# Mutating a nanobody against an Agrobacterium TipAS domain

The starting design was a 125-residue nanobody, modelled with all three CDR loops against the TipAS antibiotic-recognition domain-containing protein from Agrobacterium.

Target sequence: MRRWENGEIVEIEPPAPPEPSPTITDYENAIQNLVDSTARERQFRDGVTLASYTASTKPKWAAEAQAFVAWRDNVWFYAYGELDKVQAGHRPQPTVEQFLDEIARIAWPVA

Starting nanobody: QVQLQESGGGTVQPGGSLKLSCSAAPESAFGPNAMGWFRQAPGQEREFVAGIFWISGITYYADSVKGRFTISRDNAMNAVYLQMNSVKAEDTAVYYCAAGLGGRGSWESESYFYWGQGTQVTVSS

Predicted complex (target, then binder):
């Protein structure tokens, strides 16, 4: 924005816009990244890969895959339940970081 | 459910150092998203000391211990540690490990946490 003052044009910097609130896609992407990075803790490429080992003939891999599937299903169940509450006005909308801090971590089986 | 086992308590001289440990043994596929330490001196309410979140890694400290105590965790977050430096007589208390297993909680919400049995720290000459 510009205006005249004392025979000069003065630039007035507009205020910064407010940062947008997270979208449902932002939460979904963050949770998918968490799911995939959790699989990588056990050296599997991603969540889909680890989930494919639930019937593995290697007991360690089968146990890890089964724990992962149970945890992953709970994560999405919790996430959509809470996002439904946000959309209904029954809880305040969290930041993505706050939402991720609400997620129980996986407890890997002990071999 | 989760079982918590504290260790490392004992007697230490003022100005000395002590390290507390807590290990978590989850009873399901779900482990702690938050772990921390509280303490209780005789005749006082249990008070927050330090805490850490697994995802963000953000640490929180009571004002009375900032700069003297450090909370840390192992890579798998099966254990947390409280490094107590420059200890004072006022730090004498039973120290309790606390763990949250997901959901909406805060360091002020005692019902959110599962608790260890406690370990005594005594600061004396």

Numbering is sequential along each chain, without an antibody scheme. CDR1 lay along the target's R105–A107 loop and reached the helix carrying A67, W71 and N74. CDR2 sat against target L34, E97, L100 and D101, while CDR3 met target E102 and R91.

All structures and effects here are a model's predictions, plausible but unverified by experiment. Each variant was built on the current lead, initially the starting design, and its mutations were kept only if it ranked higher. Mutations always refer to the nanobody.

## CDR2 and CDR3 beside the target's acidic helix

S56→G in CDR2 with G102→N in CDR3 ranked far lower. S56 had rested against target E97 and hydrogen-bonded to D101 through both backbone and side chain, whereas nanobody G102 only grazed the target. The variant could not be placed reliably. Losing the serine hydroxyl is a plausible cause, though the pair was not separated.

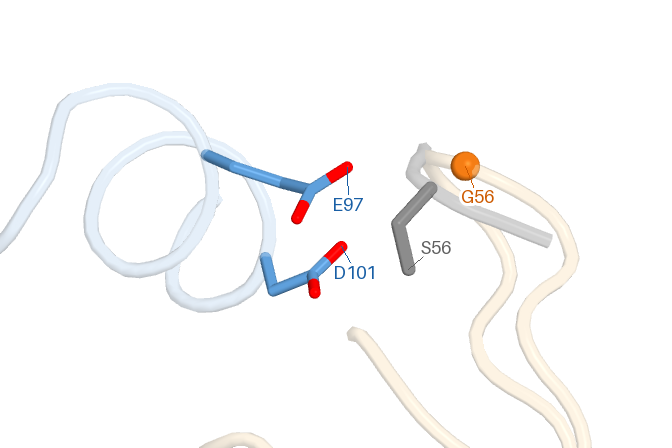
S56→G overlaid on the earlier pose near target E97 and D101, with the old side chain gray, the new one orange and target residues blue. The close-ups each come from a single predicted structure, whose polar contacts are dashed; a bond that most other predictions lack is treated as absent in the text.

G103→S alone was predicted to be very harmful. This CDR3 glycine had made a backbone hydrogen bond with target E102, and with serine the binding mode became uncertain. The bond may depend on a close approach or a backbone shape that glycine allows most easily.

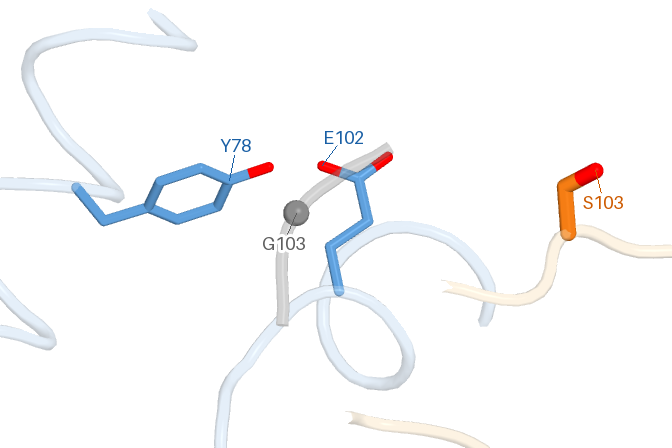
G103→S overlaid on the earlier pose near target Y78 and E102.

Combining A29→T, G31→V, I55→Y and G103→Y underperformed badly in silico. Nanobody A29, G31 and G103 had bonded to the backbone of target A107, R105 and E102 respectively, and I55 had touched target L34 and L100. No dependable complex emerged, perhaps because every mutation added bulk at a contact.

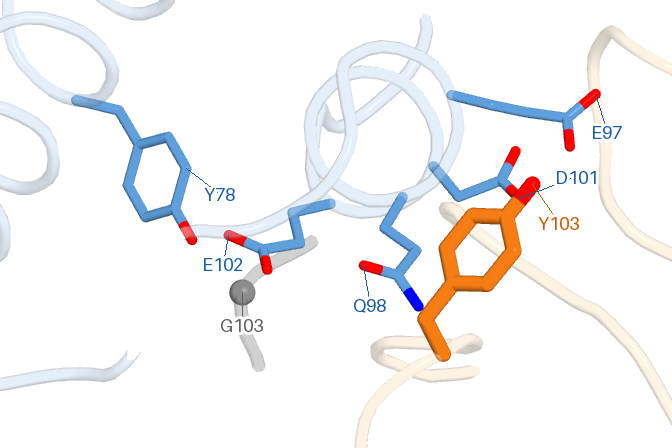
G103→Y overlaid on the earlier pose near target Y78, D101 and E102.

The variant with S28→E, G31→A, F53→N and S56→M also fell far below the current lead. S28 had been peripheral, but G31 had bonded to target R105, and F53 and S56 had both engaged target D101. Methionine cannot replace serine's hydroxyl bond, although the unresolved pose left the cause open.

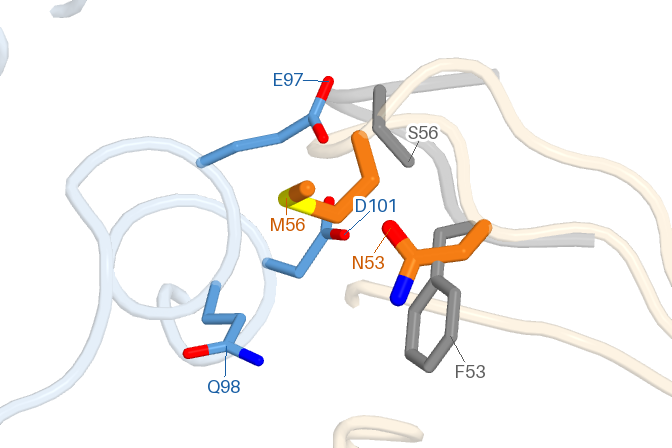
S56→M and F53→N overlaid on the earlier pose near target E97, Q98 and D101.

## The CDR1 backbone and the CDR2 hydrophobic contact

On its own, G31→D ranked much lower. Aspartate might seem a natural partner for target R105, but the glycine's bond had been to that residue's backbone. The model found no convincing arrangement, suggesting that close backbone pairing mattered more here than complementary charge.

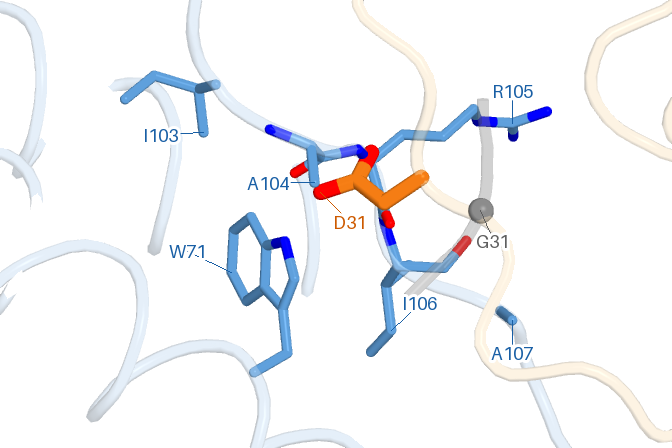
G31→D overlaid on the earlier pose near target W71 and I103–A107.

I55→L in CDR2 was predicted to be helpful and became the current lead. Isoleucine had touched target L34 and L100, while leucine kept only L100, and nanobody N33 lost its contact with target I103. Leucine preserves the hydrophobic character with different branching, but the contacts do not explain the gain.

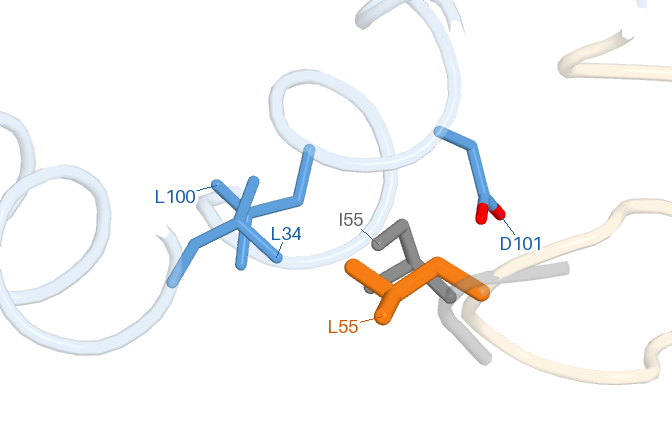
I55→L beside target L34, L100 and D101.

A29→F, P32→Q, N33→W and I58→D together were predicted to do considerable harm, and the pose became unreliable. A29 had sat against target A67, and N33 had hydrogen-bonded to the backbone of target D101. Large rings may have crowded both spots. P32 and I58 had been marginal, though the new aspartate risked repulsion from target E97 and D101.

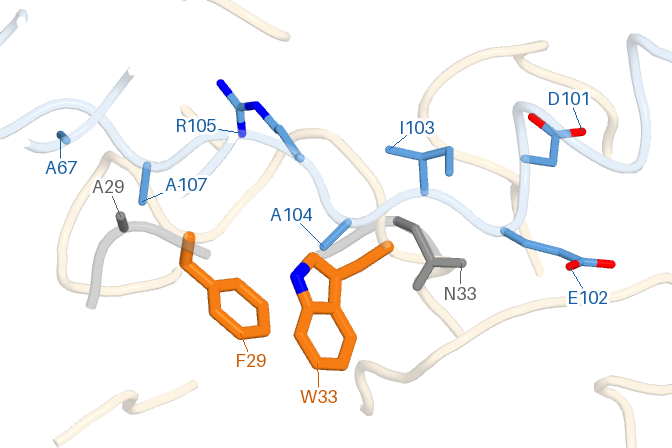
N33→W and A29→F overlaid on the earlier pose near target A67, D101, E102 and A107.

A variant carrying A29→R, G103→R, E108→Q and Y112→F ranked far lower, with no trustworthy placement. Nanobody E108 and Y112 had lacked steady target contacts. Suspicion therefore falls on the long arginines, which replaced small residues bonded to the backbone of target A107 and E102.

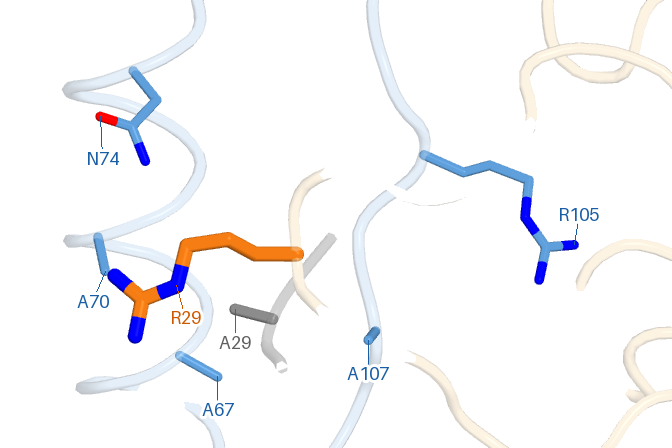
A29→R near target A67, A70, N74 and A107.

## CDR1 against the target's A67–N74 helix

The single mutation F30→H underperformed by a wide margin in silico. Phenylalanine had nestled against target W71, N74 and A104, and histidine left the docking uncertain. A more polar ring probably suited this partly hydrophobic site poorly.

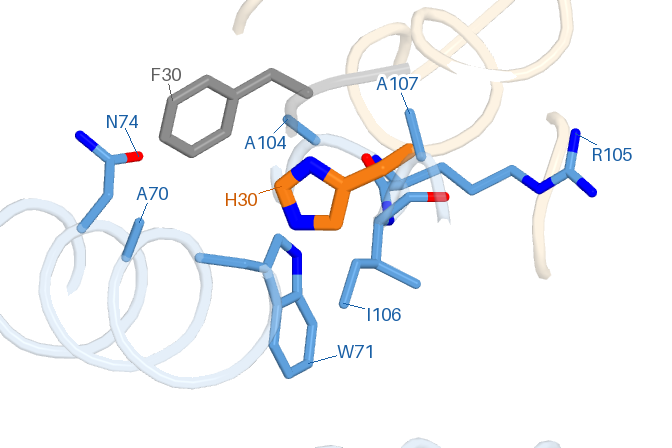
F30→H overlaid on the earlier pose near target W71, N74 and A104.

F30→L with W54→F ranked higher, and both were carried forward. L30 kept the contacts with target W71, N74 and A104, so these did not require a ring, and F54 stayed against target R105. New backbone hydrogen bonds linked nanobody P32 and framework residue N75 to R105. The smaller side chains may have let the loops settle better, but neither can be credited alone.

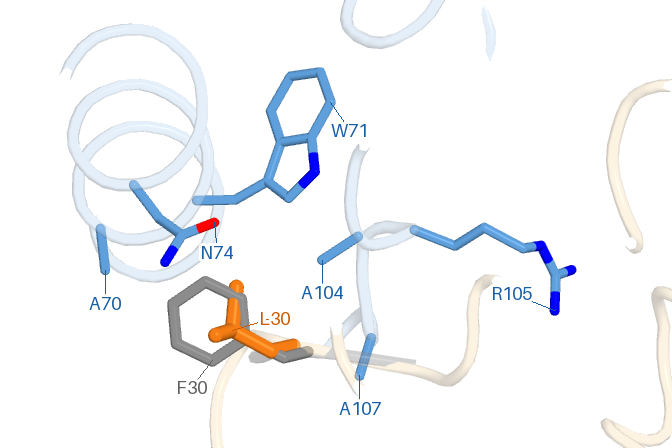
F30→L beside target W71, N74 and A104.

A29→T, L30→F, F53→Y and G100→A were predicted to be strongly harmful as a set. T29, F30 and Y53 kept their predecessors' target partners, and nanobody A100 remained without a steady one. The nanobody shifted its position, but the individual contacts offer no clear explanation.

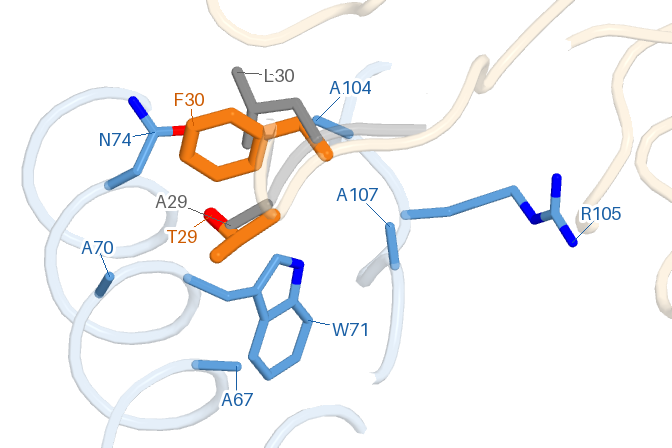
L30→F and A29→T near target A67, W71, N74 and A107, with the old nanobody overlaid on the new pose.

## CDR2 and CDR3 around target L100–A104

Pairing L55→V with G102→F ranked well below the current lead and gave no settled binding mode. L55 had contacted target L100, while nanobody G102 had only brushed target E102, I103 and A104. Valine may have been too short, or the rigid phenyl ring awkward to accommodate.

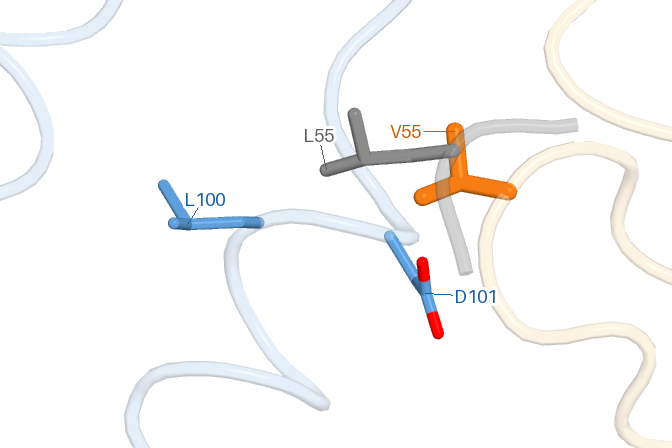
L55→V beside target L100 and D101.

S56→Y by itself was predicted to be highly harmful, leaving the complex poorly defined. Serine had held target D101 through backbone and side-chain hydrogen bonds. Tyrosine also has a hydroxyl, but carries it much farther out, so the site probably needs a short donor.

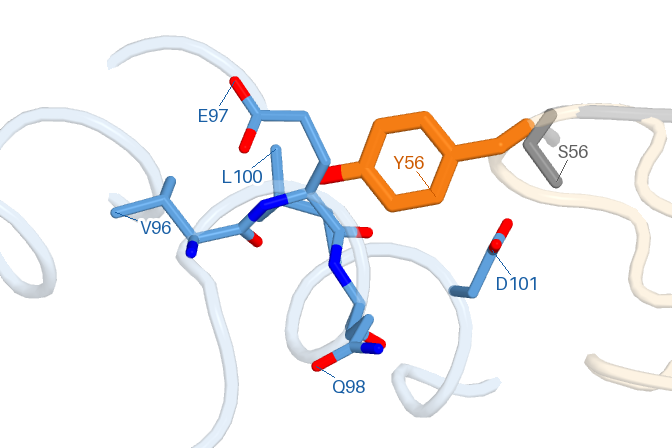
S56→Y overlaid on the earlier pose near target E97, L100 and D101.

A29→V, G100→A, G102→M and G105→V together outperformed the current lead in silico and replaced it. V29 kept its contact with target A67 and backbone bond to A107, and also reached A70 and W71. Where glycine had hardly touched, M102 lay against target N74, Y78, I103 and A104. Nanobody A100 and V105 made no steady target contact.

Elsewhere, N33 gained contact with target E102 and L55 with target L34, while L30 lost target W71 and the bonds from P32 and N75 to target R105 disappeared. Broader hydrophobic coverage by V29 and M102 is a reasonable explanation for the gain, though neither was tested alone.

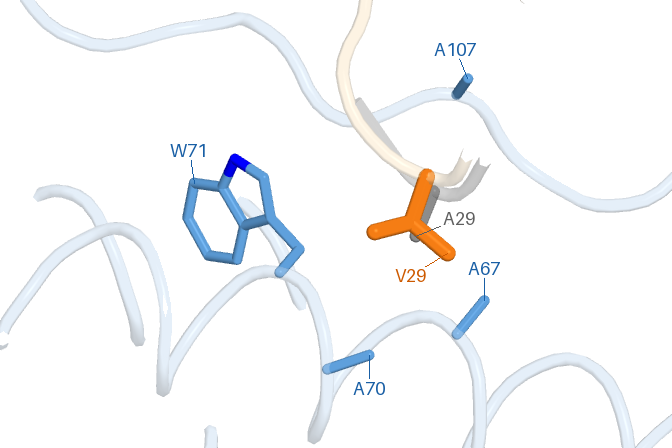
A29→V beside target A67, A70, W71 and A107.

L55→K plus G103→I ranked much lower. Lysine still touched target L34 and L100, but brought a charge to that hydrophobic patch, and isoleucine lost the backbone bond to target E102. The nanobody shifted, and its R104 also lost E102. Added contacts, from L30 to target W71 and from N75 and N78 to target R105, apparently did not compensate.

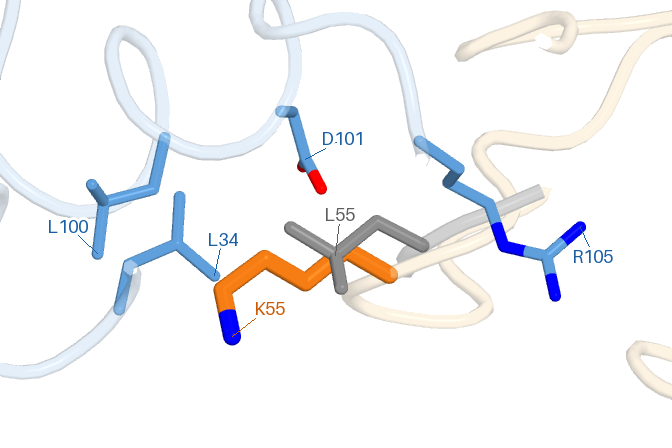
L55→K near target L34, L100 and D101.

## CDR1 and its neighbors along the target's I103–A107 loop

L30→R with F54→Y was predicted to be severely harmful, and the model could not position the variant with confidence. L30 had lain against target N74 and A104, and F54 against target R105. Both replacements added polarity. The arginine is a likely suspect given the earlier histidine result, but the tyrosine may have contributed.

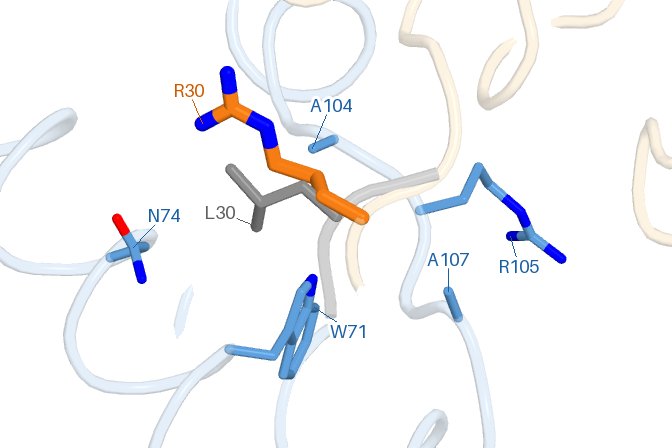
L30→R overlaid on the earlier pose near target W71, N74 and A104.

The combination of P32→T, F53→I, S56→K and M102→T underperformed heavily in silico, with an uncertain pose. P32 had only skimmed target R105, but F53 and S56 had both engaged target D101. Lysine's favorable charge did not rescue the set, and threonine was probably too short to match methionine's reach across target N74, Y78, I103 and A104.

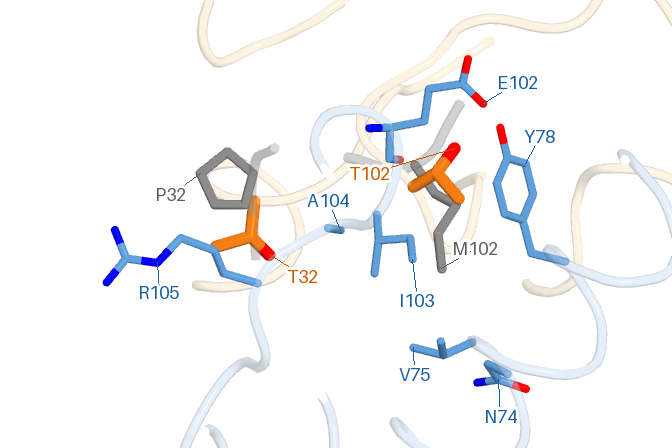
M102→T and P32→T near target N74, Y78, I103 and R105.

V29→E, N33→D, F53→M and I58→L ranked far lower and yielded no reliable complex. Glutamate put a charge where valine had met target A67, A70 and W71. N33 had hydrogen-bonded to the backbone of target D101 and E102, and aspartate lacks its donor group while adding a like charge. F53's ring against D101 was also removed, whereas I58 had been peripheral. Any of these could have contributed.

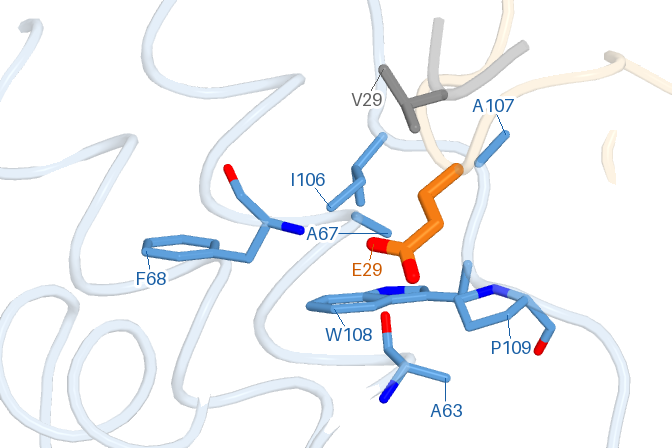
V29→E overlaid on the earlier pose near target A67, F68 and A107.

G31→Y with I58→K was predicted to be markedly harmful. Tyrosine touched target R105 and A107 but lost glycine's backbone bond, while K58 only grazed target E97. Nanobody P32 and N78 gained bonds to R105, yet P26 lost target A107 and V29 lost target A67 and A70. The ring may have pushed CDR1 out of place.

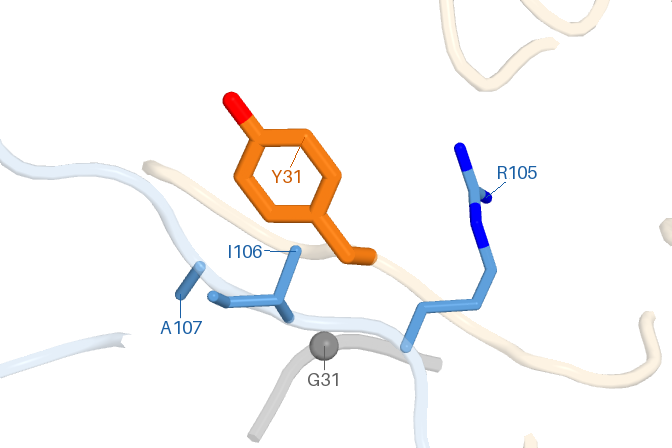
G31→Y beside target R105, I106 and A107.

## What this target wants from a binder

The best design carried A29→V, F30→L, W54→F, I55→L, G100→A, G102→M and G105→V. It ranked far higher than the start, with a confidently predicted interface.

Final nanobody: QVQLQESGGGTVQPGGSLKLSCSAAPESVLGPNAMGWFRQAPGQEREFVAGIFFLSGITYYADSVKGRFTISRDNAMNAVYLQMNSVKAEDTAVYYCAAALMGRVSWESESYFYWGQGTQVTVSS

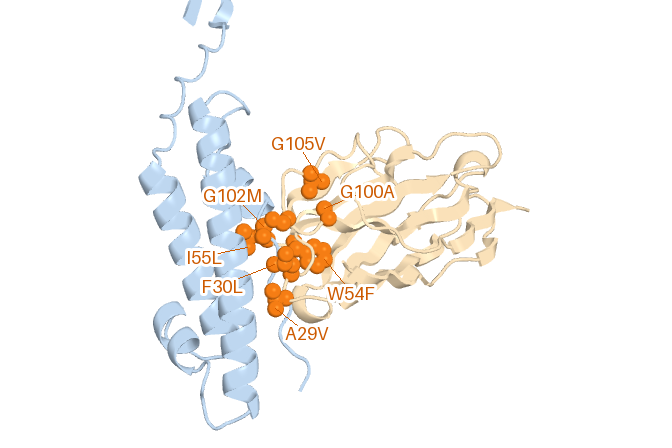
The final complex, with the target pale blue, the nanobody pale orange and side chains that differ from the start as orange spheres.

The predictions favor close pairing with the target's backbone. In the final model, nanobody V29, G31, L101 and G103 made backbone hydrogen bonds with target A107, R105, A104 and E102 respectively. Glycine was preferred at nanobody positions 31 and 103, where every variant carrying a replacement ranked far lower.

Around that pairing, they favor medium-sized hydrophobic side chains: V29 against target A67, A70 and W71, L30 against N74 and A104, L55 against L34 and L100, and M102 across N74, Y78, I103 and A104. Of these, only L55 was isolated as an improvement.

At the target's acidic helix, the preferred donors were short and neutral, with S56 bonding to D101 and N33 to the backbone of D101 and E102. Phenylalanines at nanobody positions 53 and 54 covered target D101 and R105.

The predictions argue against giving either backbone-pairing glycine a side chain, replacing S56, or putting polar or charged groups at the hydrophobic contacts. Extra side-chain contacts did not make up for a lost backbone bond in the variants that showed this trade.